The target is N-alpha-acetyltransferase 40 from Teratosphaeriaceae.

Target sequence: MAKRHAPEDFAAEREQPPVKKTVNGIGIEDDSDEFIKKVNGMPTEDFSDQYGTGLPSKWVLDSANSMSSHYLDLCFGLIETTSVQDYKNSSFGWFPKRKKKEMKEKGMRYVLIEKDDPDEPLHGFLSFLPTHDSSPFVPVLYIYEIHLREITRGKGNGKALMHTAMEIAKNLGVEKVMLTCFLSNKKALRFYRKCGFRVDACSPEERSTRKIVLKPDYVILSRRVNGSTEAENQEADRALEGLLDDEEPALPSE

Starting binder sequence: MSTKKLTHEDFENSWEAYYALLAYLASDGEEPIEDDEWEILDDIKKYIEENPDEPLPYIIELKN

Predicted structure:
């Protein structure tokens, strides 16, 4: 007899998989938890003044708690335009109300590329949330969305958005920047590889038993905030290379 | 390829998926659930408890 919990009609939870919570080191980690709660509760101007320095000219740092519903709708529309089919084809699915609630999560911040374009004033954005990785329990900056209109691509804006996120992560003092990428999205995987991301140790692996195969259709990527050397960049490139070299489907009997 | 694949679209919520998987692995009681299958069930249960109302982030392929 399966039990359906009352929350099936509630909006989606705060986190995309695999955001993990941990209880280890509660007393020692209280200062880190308090810091994350503090920064996620900051007014946009205070957050921007302390942690959002160095944005490119005309780019805007905004927040779920201050952003107009109009701009939230513009960000949502850009996600829909660029990614709805990827979400629908994934194990995550596409649930508009849940996505919109996630976009309003307390602490969610937005780097906006605005243009004086009366038809499409938003040309791209990156959304992120300061939070913790579960194992180990360390503070991280988690990128939830990064999207560019087609006309804005190929001009270095994606790398500039990522650089901005890395700078904010450095200013916050978190250990790493993390994100989730669908394995089917080879263009994004190549982009993140060029940005120095590598497969994170917490990324789930396929598991096979007598009766089932449990397959993640995504990978978790990360880049450490400190200590990126040329050797580490080459190793990060190598760690992703295998995922990109497996573009042909495996034979069923392998 | 006639392998059945289950995703979030096949269930109303993650707990329904959990109990459906449990029933499938039990195969109406003819064979015991293997230890590695219990580990998967336990990990899924933990995921659901830590992420209520999130869809399961997996494709589950049923073997014939």
């Amino acid at each position: 007899m399966a039990k359906r919990h009352a929350p099936e009609d509630f909006a989606a939870e705060r986190e995309q998989p695999p955001v993990k919570k941990t209880v280890n080191g509660i007393g020692i980690e209280d200062d880190s938890d308090e810091f994350i709660k503090k920064v996620n509760g900051m007014p946009t101007e205070d957050f921007s003044d302390q942690y959002g320095t160095g944005l490119p000219s005309k780019w805007v740092l905004d927040s779920a708690n201050s952003m107009s519903s109009h701009y939230l709708d513009l960000c949502f529309g850009l996600i829909e335009t660029t990614s709805v089919q990827d979400y629908k084809n994934s194990s995550f699915g596409w649930f508009p109300k849940r996505k919109k609630k996630e976009m309003k999560e307390k602490g969610m911040r937005y780097v906006l590329i605005e243009k004086d374009d009366p038809d499409e004033p938003l040309h791209g954005f990156l959304s992120f949330l300061p939070t913790h990785d579960s194992s180990p329990f360390v503070p991280v900056l988690y990128i939830y969305e990064i999207h560019l209109r087609e006309i804005t691509r190929g001009k270095g804006n994606g790398k500039a958005l990522m650089h901005t996120a890395m700078e904010i992560a450095k200013n916050l003092g978190v250990e790493k920047v993390m994100l989730t990428c669908f394995l089917s999205n080879k263009k994004a995987l190549r982009f993140y590889r060029k940005c120095g991301f590598r497969v994170d140790a917490c990324s789930p692996e396929e598991r096979s038993t007598r009766k089932i195969v449990l397959k993640p259709d995504y990978v978790i990527l990360s880049r450490r905030v400190n200590g990126s050397t040329e050797a580490e960049n080459q190793e990060a490139d190598r760690a992703l290379e295998g995922l990109l070299d497996d573009e042909e489907p495996a034979l069923p009997s392998e | 390829m006639s392998t059945k694949k289950l995703t979030h679209e096949d269930f109303e919520n993650s707990w329904e998926a959990y109990y459906a998987l449990l029933a499938y692995l039990a195969s109406d009681g003819e064979e015991p659930i293997e230890d590695d299958e219990w580990e998967i069930l336990d990990d899924i249960k933990k995921y659901i408890e830590e992420n209520p109302d999130e869809p399961l982030p997996y494709i589950i392929e049923l073997k014939n």

All structures, and all effects of mutations on binding, are computed rather than measured.

## Trial 1

Problem: How do E9K and I59F affect the starting binder?

Solution: Predicted affinity rises, and both are carried forward. On the binder's strand, Phe59 keeps isoleucine's backbone hydrogen bond with target Lys215 and contact with Asp217, and also reaches Ser90 and Ser91. Binder loop residue 9 only grazes target Lys88 either way, so the larger ring is the likelier contributor.

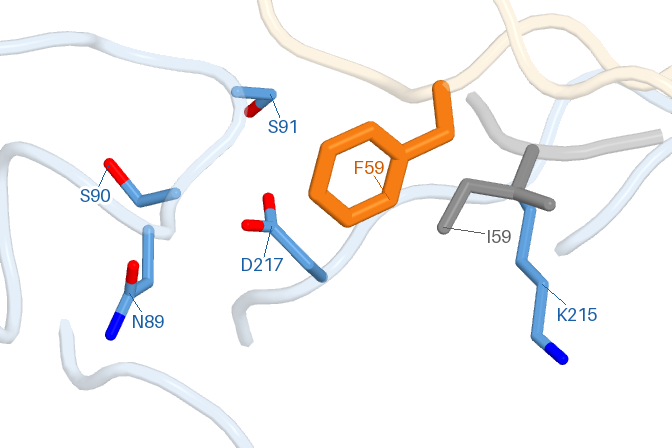
I59F (old side chain gray, new orange) with target Asn89, Ser90, Ser91, Lys215 and Asp217 (blue). Dashes in these pictures mark polar contacts in a single prediction; the text counts only contacts that most of the models share.

## Trial 2

Problem: What do Y24D and Y58Q do to the best design so far?

Solution: They are expected to reduce affinity greatly and are dropped. In the binder's first helix, Tyr24 rests against target Lys211 and Ile212; aspartate holds neither. Binder loop residue Tyr58 meets target Ser91, Leu214 and Pro216; glutamine merely brushes Ser91. Both probably sacrifice useful nonpolar surface.

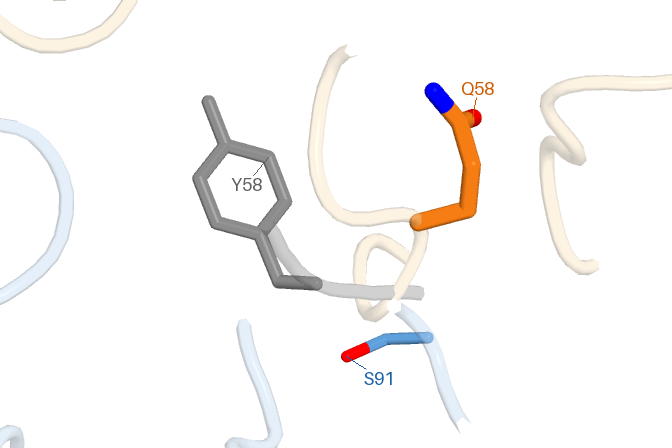
Y58Q near target Ser91, with the old binder overlaid on the new pose.

## Trial 3

Problem: How do D35E and L56I fare?

Solution: The variant is predicted to bind worse and is set aside. Before and after, binder residue 35, in the second helix, has no lasting target contact, and loop residue 56 skims target Ser91. The binder shifts, but the contacts do not explain the decline.

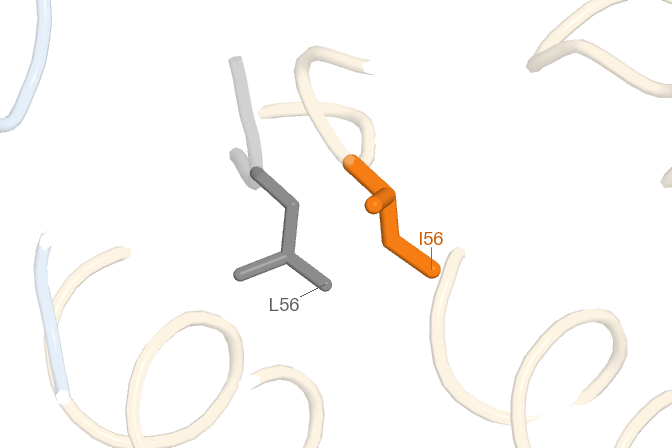
L56I, with no target residue close enough to draw.

## Trial 4

Problem: What follows from D42P and F59Y?

Solution: Predicted affinity falls sharply, so neither stays. Binder Tyr59 retains target Lys215 and Asp217 but loses phenylalanine's packing against Ser90 and Ser91. Binder position 42 remains off the interface, though proline, lacking a backbone hydrogen-bond donor, may distort the second helix.

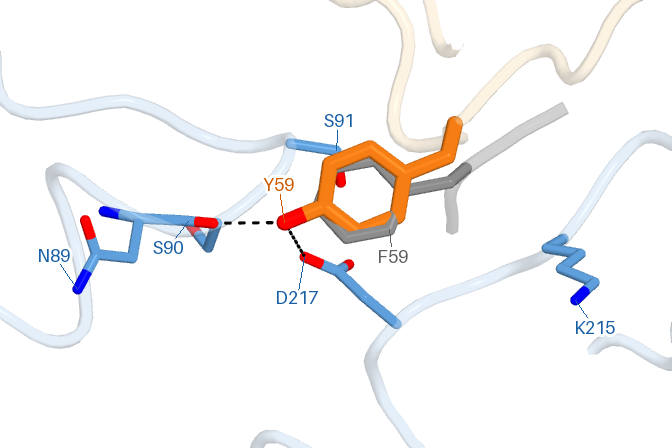
F59Y with target Ser90, Ser91, Lys215 and Asp217.

## Trial 5

Problem: What is the effect of H8R with D36S?

Solution: The pair is strongly disfavored by the calculation and discarded. Binder loop residue His8 hydrogen-bonds to the backbone of target Ser90 and Gly93 and nestles against Ser91, Gly93 and Phe95. The longer arginine makes only glancing contacts. In the binder's second helix, Ser36 also loses most of aspartate's contact with target Thr209.

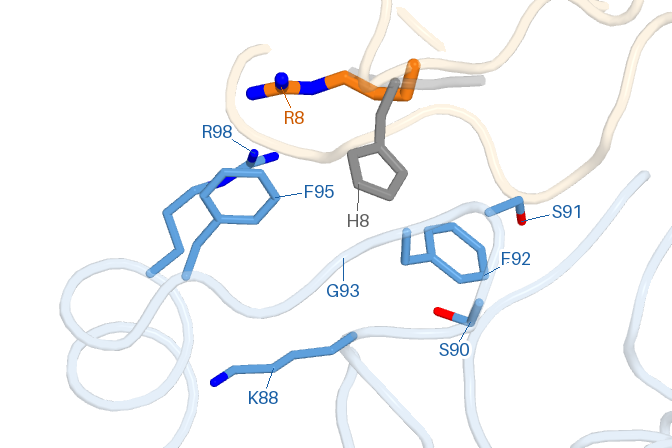
H8R with target Ser90, Ser91, Gly93 and Phe95.

## Trial 6

Problem: How does the binder respond to Y24R and P57F?

Solution: It is predicted to bind much worse, and both are rejected. Binder Arg24 loses tyrosine's hold on target Lys211 and Ile212, as aspartate did, suggesting that neither charge replaces the ring. Binder loop residue 57 switches partners from target Tyr218 to Phe92, and the pose moves.

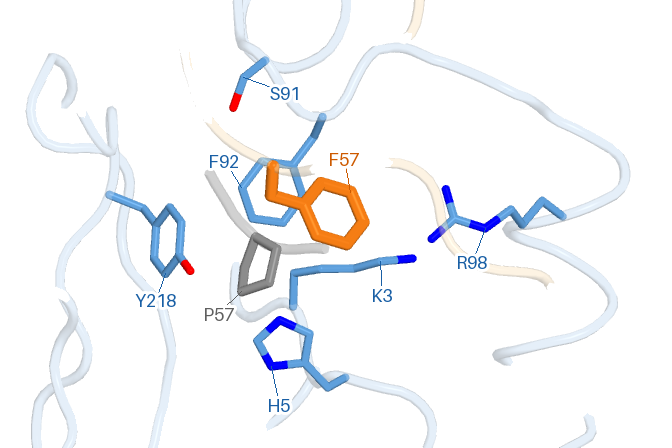
P57F with target Ser91, Phe92, Arg98 and Tyr218.

## Trial 7

Problem: Do E49D and E61Q help or hurt?

Solution: They are expected to reduce affinity and are left out. On the binder's strand, Gln61 keeps the backbone pairing with target Val213 and adds a hydrogen bond to Lys215. Binder helix residue 49 stays off the interface. Binder Tyr58 loses target Pro216, but no cause is clear.

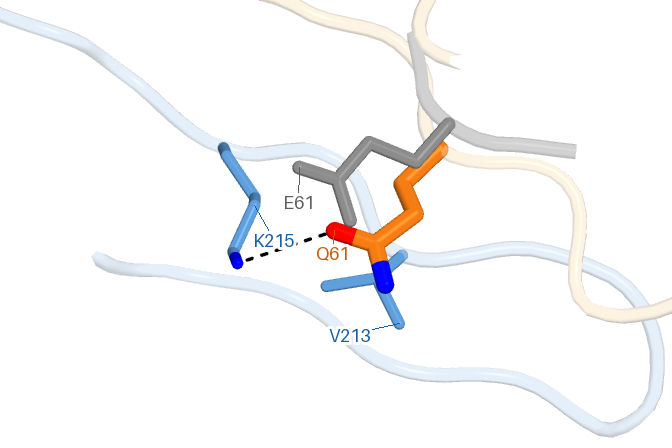
E61Q with target Val213 and Lys215.

## Trial 8

Problem: What happens with L25F and E50D?

Solution: Predicted affinity falls, and neither is kept. In the binder's first helix, Phe25 adds target Ile212 to leucine's contacts with Lys211. However, binder Glu37 loses hydrogen bonds to target Thr209 and Lys211, and binder Ile40 leaves target Ile212. The bulky ring may displace the second helix, where residue 50 remains without a target partner.

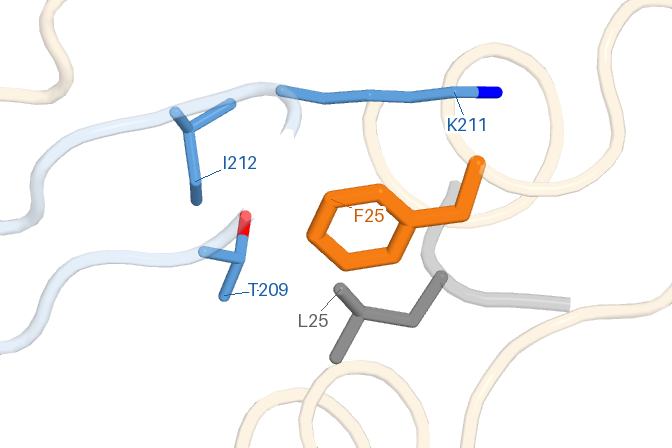
L25F with target Thr209, Lys211 and Ile212.

## Trial 9

Problem: How does E49D fare alongside Y58H?

Solution: The variant is far inferior by the score and is abandoned. Binder His58 keeps target Ser91 and Leu214 but loses Pro216, while neighboring binder Phe59 slips off target Ser90. With binder residue 49 still outside the interface, the smaller, more polar ring is the likelier cause.

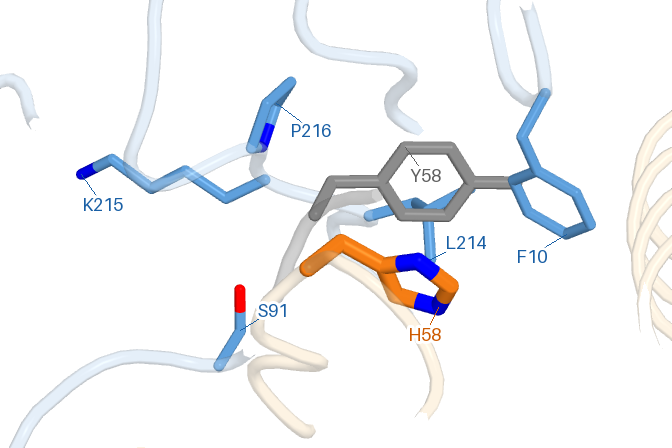
Y58H with target Ser91, Leu214 and Pro216.

## Trial 10

Problem: What if H8R is combined with Y47W?

Solution: The design is predicted to bind worse, so neither is retained. Binder Arg8 lies against target Gly93 and Phe95 but again lacks histidine's hydrogen bonds, which may account for the loss. At binder helix position 47, neither ring steadily touches the target here.

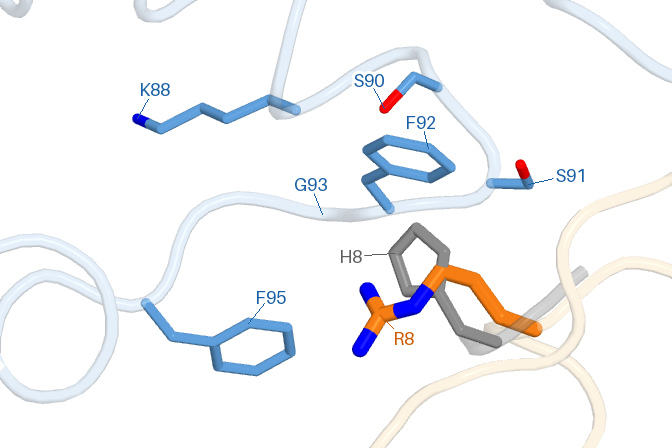
H8R with target Ser90, Gly93 and Phe95.

## Trial 11

Problem: Where do E39F and E61D lead?

Solution: The calculation disfavors them, and both are dropped. Binder Asp61 keeps the pairing with target Val213 and gains a salt bridge to Lys215, while binder helix residue 39 still only brushes target Arg207. The pose shifts, but the contacts offer no clear explanation.

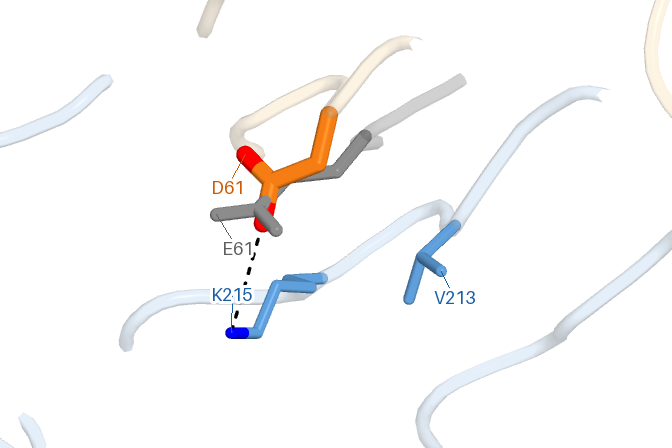
E61D with target Val213 and Lys215.

## Trial 12

Problem: What comes of Y58F and E61V?

Solution: They are expected to enhance affinity and join the best design so far. Binder Phe58 keeps the backbone hydrogen bond to target Ser91 and contact with Leu214, though not Pro216. Binder Val61 still pairs with target Val213 but releases Lys215, and binder Leu25 gains target Ile212. Valine's preference for strands may help, but neither mutation is tested alone.

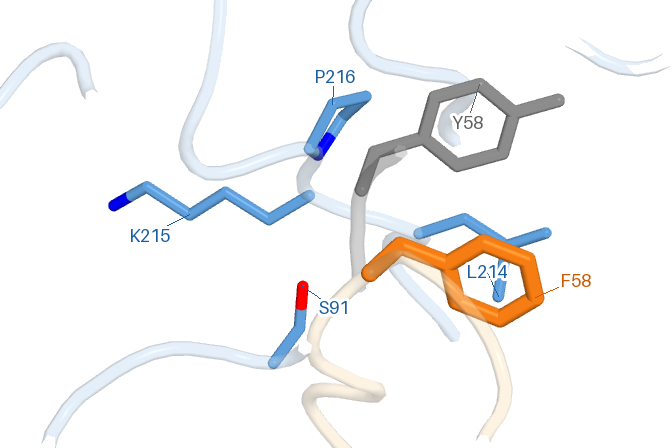
Y58F with target Ser91, Leu214 and Pro216.

## Trial 13

Problem: How do E31Q and L56Q change this design?

Solution: Predicted affinity falls steeply, and both are discarded. Binder loop residue Glu31 forms a salt bridge with target Arg210, which neutral glutamine hardly touches. Binder residue 56 still only skims target Ser91, so the lost charge pairing is the more plausible cause.

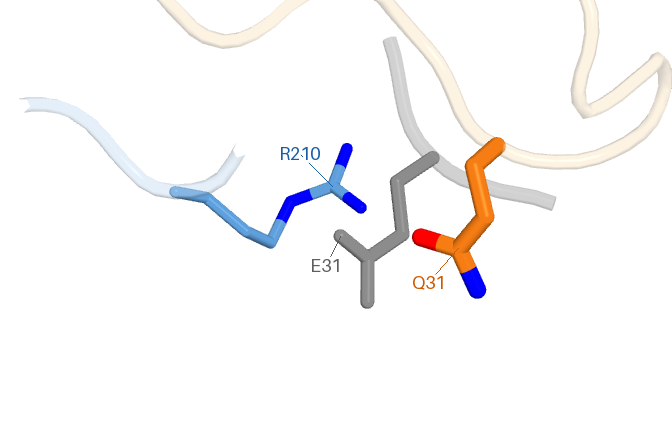
E31Q with target Arg210.

## Trial 14

Problem: What results from F58M and L62F?

Solution: The variant is far inferior by the score and is not adopted. Binder Met58 retains target Leu214 but loses the backbone hydrogen bond to Ser91; perhaps a flexible side chain positions the loop less well. Binder strand residue 62 grazes target Lys211 and Ile212 either way.

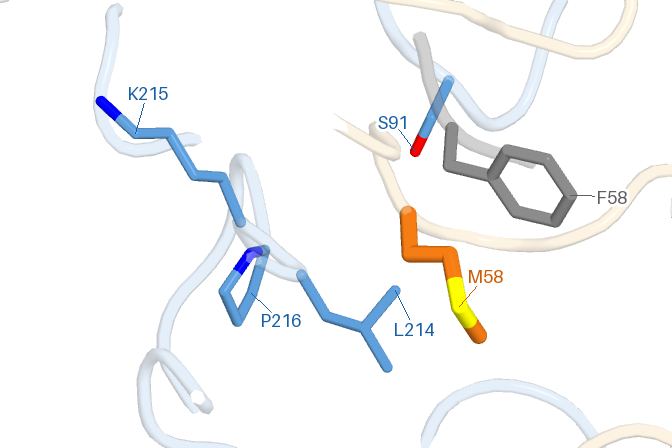
F58M with target Ser91, Leu214 and Pro216.

## Trial 15

Problem: What do L21S and E37D bring?

Solution: The design is predicted to bind far worse, and neither stays. In the binder's first helix, Leu21 sits against target Ile212, which small, polar serine scarcely reaches. In the second, the shorter Asp37 keeps a hydrogen bond to target Thr209 but loses the packing. Both probably loosen the grip.

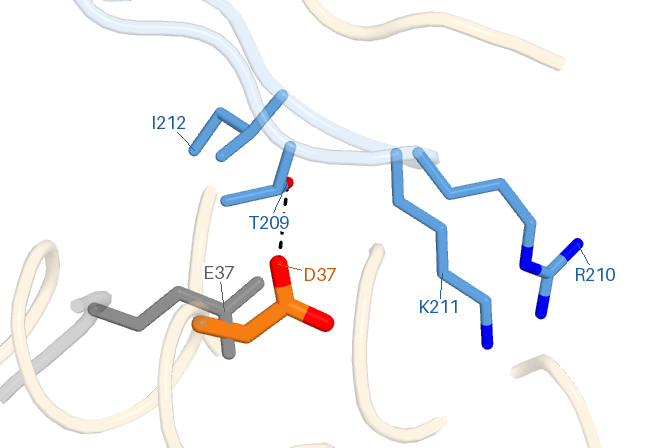
E37D with target Thr209, Arg210, Lys211 and Ile212.

## What the predictions favor

The overall best design, from trial 12, carries E9K, Y58F, I59F and E61V and is predicted to bind far better than the start.

Final binder sequence: MSTKKLTHKDFENSWEAYYALLAYLASDGEEPIEDDEWEILDDIKKYIEENPDEPLPFFIVLKN

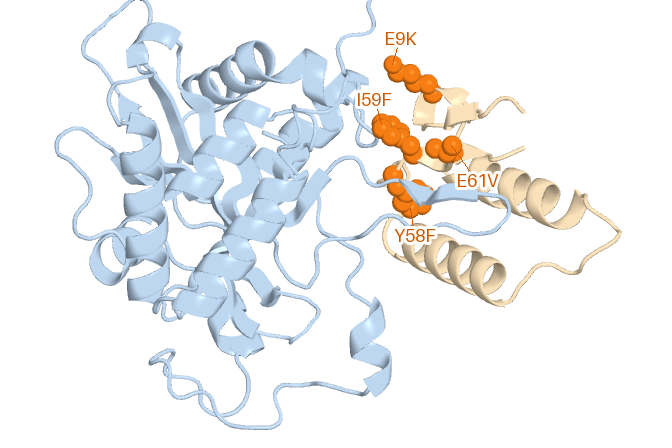
The final complex, with the target pale blue, the binder pale orange and the changed side chains as orange spheres.

Mutations come in pairs, so single-position preferences are inferences. The predictions favor a binder strand whose residues 59 and 61 pair with the backbone of target Lys215 and Val213. Phenylalanine suits 59, and valine serves at 61 without a charge. Binder position 58 seems to need a six-membered ring against target Leu214.

Binder Leu21, Tyr24 and Leu25 supply nonpolar surface around target Lys211 and Ile212. The favored polar partners are binder His8 at the target's Ser90–Gly93 loop, binder Glu31 at target Arg210, and binder Glu37 at target Thr209.

The calculations argue against arginine at binder position 8, charge at 24, extra bulk at 25, a neutral 31, shorter side chains at 21 and 37, and proline in the second helix.